Biochemist: How does a small binder grip a helical surface where exposed hydrophobic side chains sit among acids, bases and amides? It has to cover the greasy parts without stranding the polar ones.

The target is a YlbF family regulator from Chloroflexota, possibly a single domain: MSNEQSTYRVGVAINSAVGDHAQVNNYFSAQAAGQDKAVAELRRLFEEVNERLAALDPADREMITPAVAQTTQAVAEIQQGDESEAKQSFLETRLKNLYNMAPDIGQVIITTLANPIAGVALTIQKIAQKAKSEVGLG

The starting design is a 63-residue minibinder: MNFEYPEGITEEERLEAERYAYEMYKIFDKDNKKHEGPYTEEESEKLIKFWVRKKQRELLAAR

Computed backbone of the complex, before any changes:
Amino acid sequence: MSNEQSTYRVGVAINSAVGDHAQVNNYFSAQAAGQDKAVAELRRLFEEVNERLAALDPADREMITPAVAQTTQAVAEIQQGDESEAKQSFLETRLKNLYNMAPDIGQVIITTLANPIAGVALTIQKIAQKAKSEVGLG
Amino acid sequence: MNFEYPEGITEEERLEAERYAYEMYKIFDKDNKKHEGPYTEEESEKLIKFWVRKKQRELLAAR
């Protein structure tokens, strides 16, 4: 149904946004109007994250870029259906660890994922909301 | 392991940054072992150095 296609399209957008990815085309049909907003929000998120990564000193970028990639990979896996307790715990820990490493990048990711406008799975939204509360973002 | 310290940082600030870095490393290592396996020696060194640099910047900014 449309939720399954929407979940796939959001998962594809997440996977394609960080680093060198496979030839994943994230041009989704305009017929998914709610999905257009979600894809646009996630694209804006990753454009901002990539801009912030590019502004880091090289040594910091070397450490923070993989942390971002691991976090986004966990989001994508949950979005595509892997909602195991282990994967949820991993995402929560990775969001908090990323915030500790790079608060500005972590804040942008956490707040965007916690907002329903991003259209990620409810499980991801709840995990991001918990991480937001625990790191003191509200 | 050899750390680089900014000019003017005191010995107490160096030790504080190192203690902080090893505490943060323990947290990250525990999580990584649970999900990805243990850090390599090179990954560990880079991570510890990252935390030392971050704490140094915070200590200097707090003066």

Structural biologist: All structures and binding outcomes here are computed, with no experiment behind them. The binder's first helix lies against the target's Phe90, Thr93, Arg94, Asn97 and Met101, and its second against Asp60, Glu62, Met63, Ile64, Asn100 and Met101. Each step is compared with the best design so far, the reference.

Biochemist: The binder's Lys54, on the second helix, grazes the target's Asn100 and Met101. Does Lys54 to Leu gain or lose affinity?

Structural biologist: It loses predicted affinity. Leucine grazes the same residues, and binder Met24 gains contact with target Asn100, so the contacts don't explain the loss.

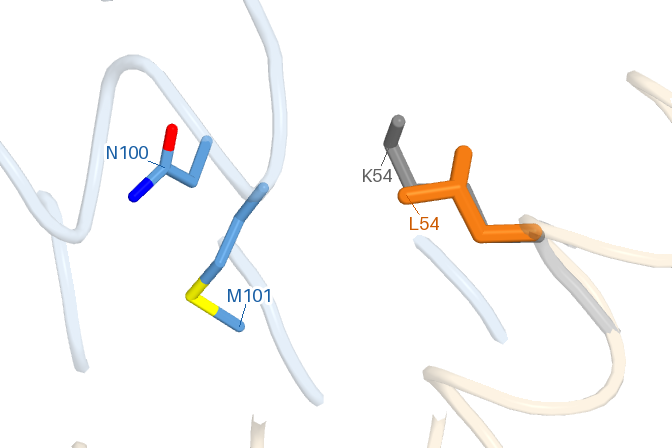
Lys54 to Leu near target Asn100 and Met101, with the old side chain gray, the new one orange and target residues blue. In every panel, a dashed line is a polar contact in that particular model; the text goes by what most predictions agree on, which may be fewer bonds.

Biochemist: Binder Asp31, on the first helix, rests on target Thr93 and forms a salt bridge with Arg94. Does Asp31 to Pro enhance affinity?

Structural biologist: Yes, in the prediction, and it becomes the reference. Proline makes no lasting contact, but the pose shifts. Binder Phe28 leaves target Met101 for Thr93 and gains a backbone hydrogen bond to Arg94, while binder Met24 meets Asn100. The benefit may lie in that reseating.

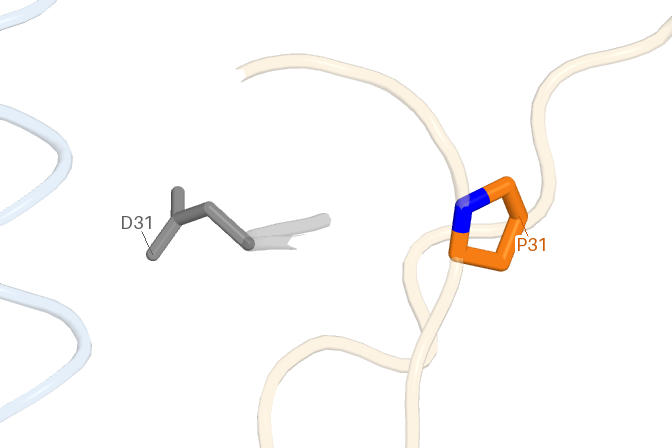
Asp31 to Pro, with no target residue near enough to draw.

Biochemist: Binder Asp29 now pairs with target Arg94. How does Asp29 to Leu bind?

Structural biologist: Far more weakly, the prediction says, with no reliable pose. With Asp31 gone, this acid may be an important partner for the arginine, and leucine offers no charge.

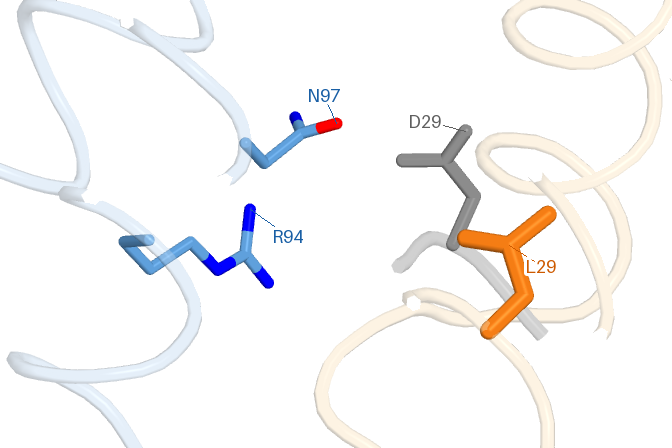
Asp29 to Leu beside target Arg94 and Asn97.

Biochemist: In this reference, binder Lys54 lies against target Asn100 and Met101 and hydrogen-bonds to the Asn100 backbone, while binder Arg57 pairs with Asp60. Does Lys54 to Trp with Arg57 to Lys affect binding?

Structural biologist: Yes, it weakens predicted binding. Both new side chains only brush their partners, and binder Phe28 loses Thr93. The lost hydrogen bond or the lost salt bridge could be responsible.

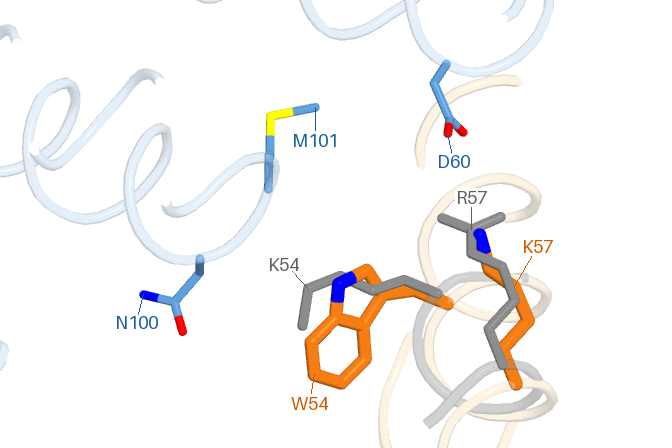
Lys54 to Trp and Arg57 to Lys, with target Asp60, Asn100 and Met101.

Biochemist: Binder Phe50, on the second helix, covers target Asp60, Met63, Ile64 and Met101. Does Phe50 to Leu, together with Arg57 to Ile at the Asp60 salt bridge, improve complementarity?

Structural biologist: No, modelled binding is far worse, and no dependable pose emerges. The pair shrinks a hydrophobic contact and removes a charge, and I can't apportion the damage.

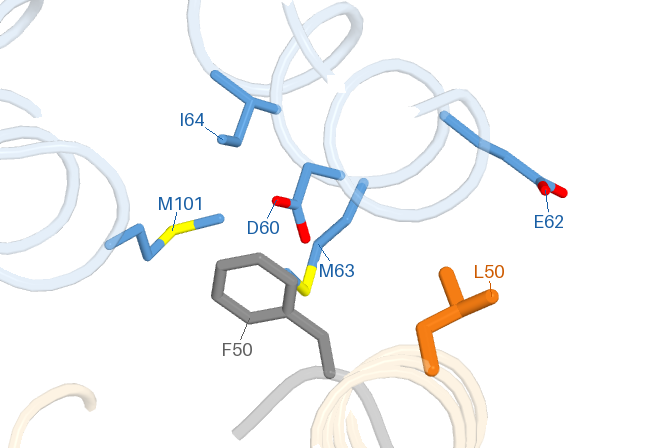
Phe50 to Leu among target Asp60, Glu62, Met63, Ile64 and Met101.

Biochemist: Binder Glu36, on the first helix, has no stable contact, and Lys54 still holds target Asn100 and Met101. Does Glu36 to Phe with Lys54 to Leu improve on the reference?

Structural biologist: Yes, predicted binding improves, and both edits carry forward. Phe36 lies against target Gln70, Gln73 and Phe90, and Leu54 against Met101. Binder Asn32 gains a hydrogen bond to Gln70, while Asp29 gives up its salt bridge, so that bridge isn't always needed. Extra hydrophobic burial may help, but neither edit earns sole credit, and Leu54 alone fared worse earlier.

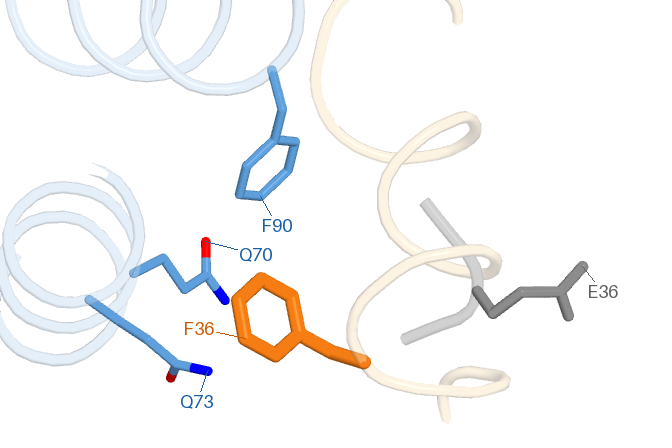
Glu36 to Phe with target Gln70, Gln73 and Phe90.

Biochemist: Binder Phe28 now spans target Thr93, Lys96, Asn97 and Asn100, with its backbone bonded to Arg94. Does Phe28 to Val gain or lose affinity?

Structural biologist: The predicted loss is large. Valine keeps only Asn97, the pose shifts, and binder Asn32 loses its bond to Gln70. A short branched side chain probably can't cover this stretch of helix.

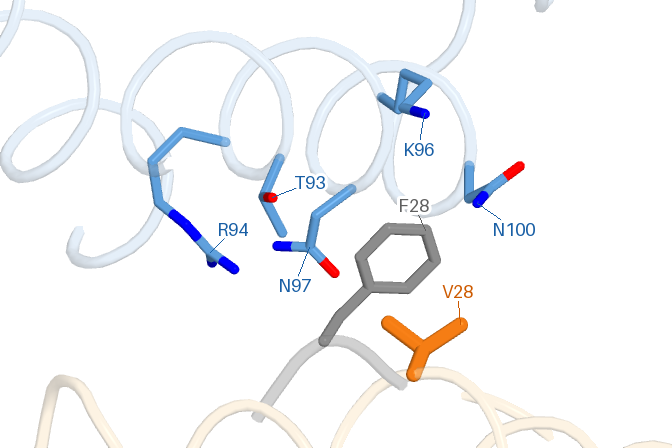
Phe28 to Val facing target Thr93, Arg94, Lys96, Asn97 and Asn100.

Biochemist: Binder Lys46, on the second helix, lies along target Glu62 and Met63, forming a salt bridge with the glutamate. Does Lys46 to Tyr enhance affinity?

Structural biologist: No, computed affinity is greatly diminished. The binder takes a different pose, with tyrosine against target Ala74, Lys87 and Phe90 and hydrogen-bonded to the Ala74 backbone. Lysine's charge and flexible stem probably help hold the original placement.

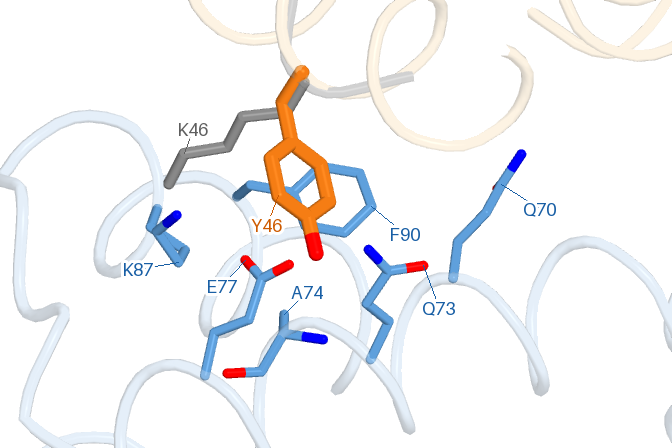
Lys46 to Tyr with target Gln70, Gln73, Ala74, Glu77, Lys87 and Phe90.

Biochemist: The binder's Arg57 now pairs with the target's Asp57 and Asp60. How does Arg57 to Asp bind?

Structural biologist: Much more weakly in the model, which finds no convincing pose. An acid facing these acids would likely replace attraction with repulsion.

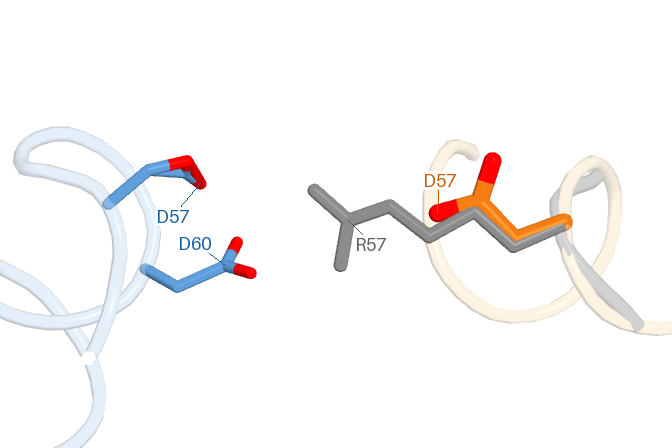
Binder Arg57 to Asp beside target Asp57 and Asp60.

Biochemist: Back to binder Phe28, across the target's Thr93 to Asn100 stretch. Does Phe28 to Ala affect binding?

Structural biologist: Yes, predicted binding weakens sharply. Alanine hardly reaches Arg94 and Asn97, and binder Asn32 again loses Gln70. A methyl group presumably leaves the ring's footprint uncovered.

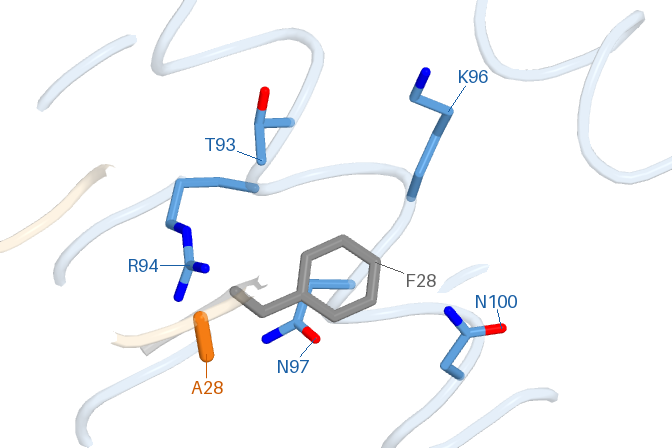
Phe28 to Ala with target Thr93, Arg94, Lys96, Asn97 and Asn100.

Biochemist: Binder Phe36 sits against target Gln70, Gln73 and Phe90. Does Phe36 to Ala improve complementarity?

Structural biologist: No, predicted binding is about unchanged, and Phe36 stays. Alanine just skims Gln70, so the ring seems dispensable. The earlier gain may owe more to removing the glutamate, or to Leu54 in that setting.

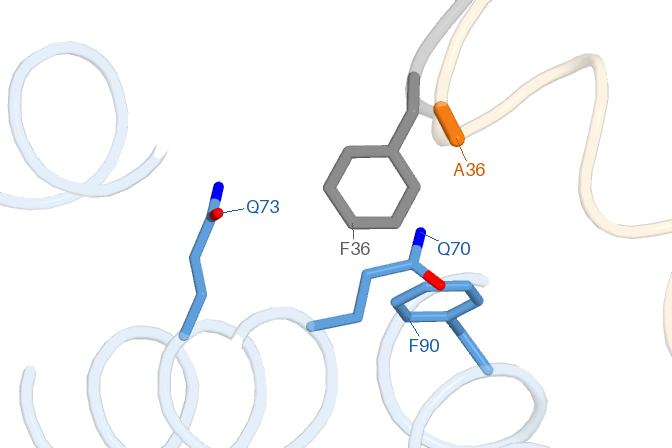
Phe36 to Ala near target Gln70, Gln73 and Phe90.

Biochemist: What about Phe28 to His, where the binder's ring covers target Thr93, Lys96, Asn97 and Asn100? Does binding improve?

Structural biologist: No, it declines steeply in the prediction. Histidine touches Asn97 and hydrogen-bonds to Asn100. Binder Arg53 gains a bond to the target's Ala59 backbone, while Asn32 loses Gln70. The new bonds apparently don't compensate for a smaller, more polar ring.

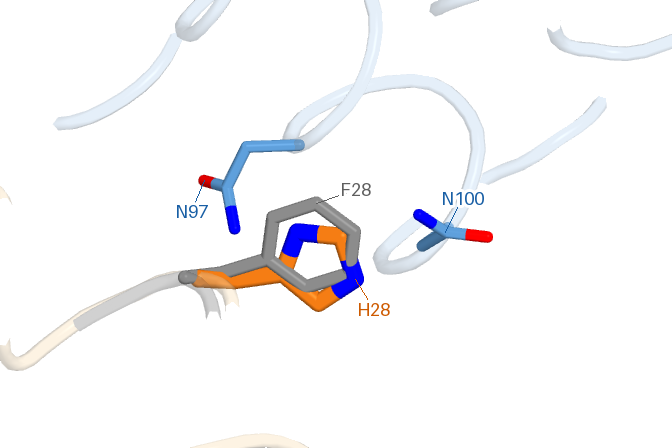
Phe28 to His with target Asn97 and Asn100.

Biochemist: Binder Asn32 hydrogen-bonds to target Gln70. Does Asn32 to Arg gain or lose affinity?

Structural biologist: Neither, as modelled, so Asn32 stays. Arginine lies along target Gln70, Phe90 and Arg94, perhaps trading the hydrogen bond for packing of similar value.

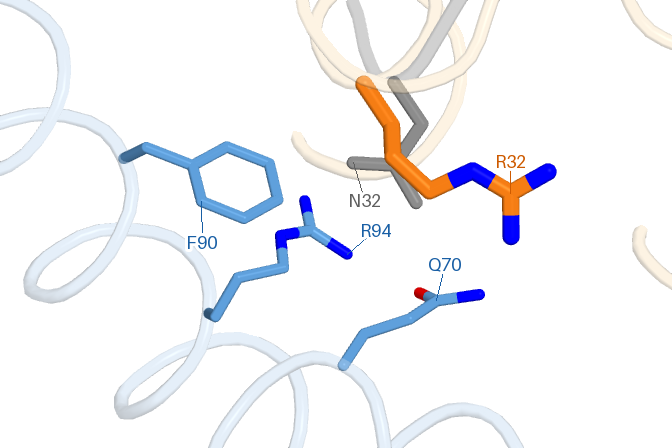
Asn32 to Arg among target Gln70, Phe90 and Arg94.

Biochemist: Binder Pro31 has no lasting target contact. Does Pro31 to Asp, restoring the starting residue, enhance affinity?

Structural biologist: Yes, predicted affinity is enhanced, and this becomes the reference. Aspartate forms a salt bridge with target Arg94 and a hydrogen bond to Asn97. The pose shifts, returning binder Phe28 to Met101 and away from Thr93, Arg94 and Lys96. Proline won earlier, so the preference seems to depend on Phe36 and Leu54 being present.

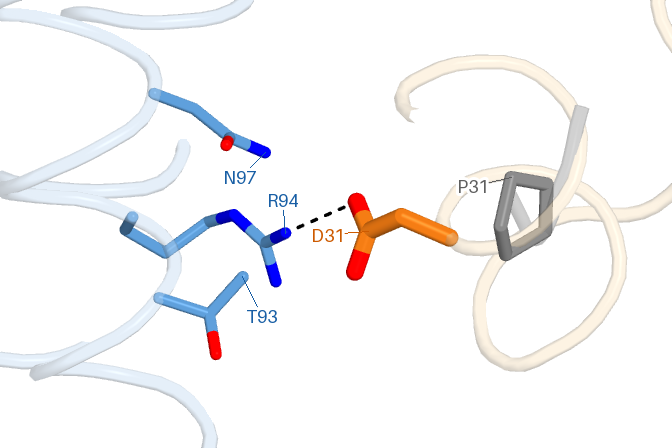
Pro31 to Asp with target Thr93, Arg94 and Asn97.

Biochemist: Binder Phe28 now rests on target Asn97 and Met101. How does Phe28 to Met bind?

Structural biologist: Far more weakly, by prediction. Methionine only brushes Arg94, Asn97 and Met101. Binder Asp31 picks up Phe90 and Thr93 but loses its bond to Asn97, and Leu54 leaves Met101. Hydrophobicity alone seems insufficient without a broad, rigid ring.

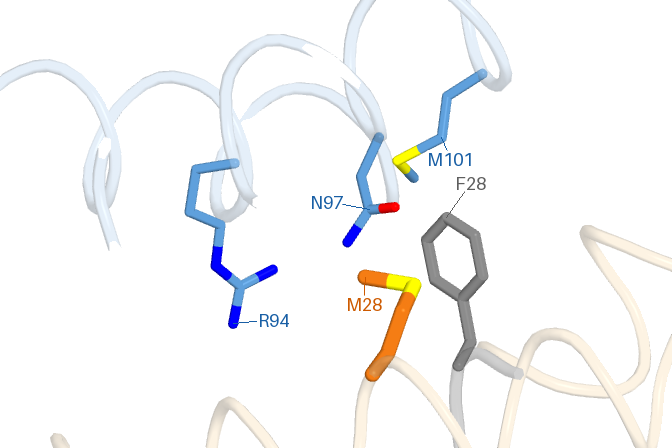
Phe28 to Met near target Arg94, Asn97 and Met101.

Biochemist: Binder Trp51, on the second helix, contacts target Asn100 and Met101. Does Trp51 to Phe affect binding?

Structural biologist: Not really, it's predicted to be neutral, and Trp51 stays. Phenylalanine keeps Met101, and binder Phe28 takes up Asn100, perhaps compensating. Binder Lys46 loses its packing against Glu62.

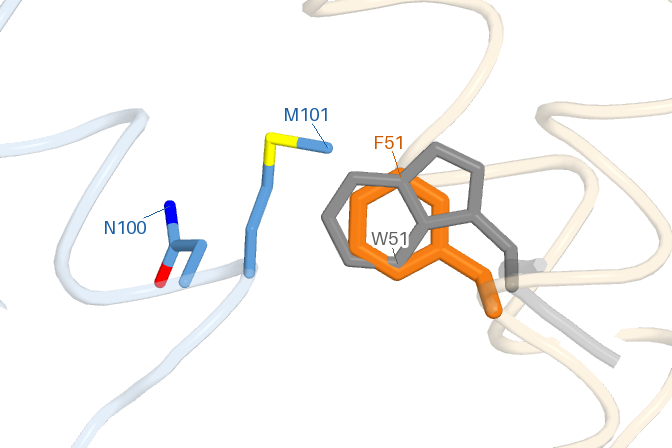
Trp51 to Phe with target Asn100 and Met101.

Biochemist: Binder Asp31 engages target Arg94 and Asn97. Does Asp31 to Asn improve complementarity?

Structural biologist: No, predicted binding worsens greatly, leaving no trustworthy pose. Asparagine is nearly the same shape, which suggests the charge matters in this arrangement, although uncharged proline managed in a shifted one.

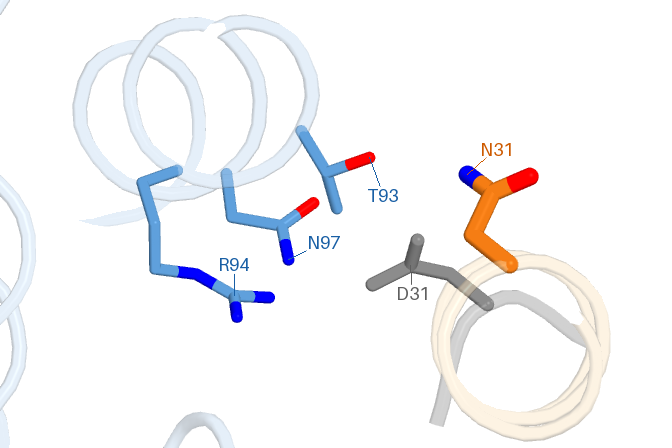
Asp31 to Asn beside target Thr93, Arg94 and Asn97.

Biochemist: Which design comes out best?

Structural biologist: The one differing from the start only by Glu36 to Phe and Lys54 to Leu. Its predicted binding is far better than the start's, with a confidently modelled interface.

Its sequence is: MNFEYPEGITEEERLEAERYAYEMYKIFDKDNKKHFGPYTEEESEKLIKFWVRLKQRELLAAR

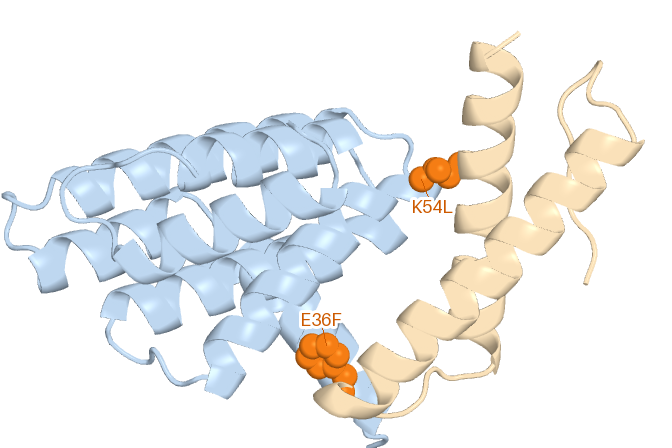
The final complex, with the target pale blue, the binder pale orange and side chains that differ from the start as orange spheres.

Biochemist: So what does this target want from a binder?

Structural biologist: The predictions favor a hydrophobic center with matched charges around it. Binder Phe28 belongs against target Asn97 and Met101, and valine, alanine, histidine and methionine are all poor replacements. Phe50 covers Met63, Ile64 and Met101, though its role is never isolated. Leu47, Leu54 and either tryptophan or phenylalanine at 51 complete that center.

At the edges, they favor binder Asp31 facing Arg94, Lys46 facing Glu62, and Arg53 and Arg57 facing Asp60. Binder positions 32 and 36 are more forgiving. The things to avoid are an acid at 57, tyrosine at 46 and asparagine at 31. Asp29 is also worth keeping, since leucine there fares badly alongside Pro31, and an edit judged in one pose may behave differently in another.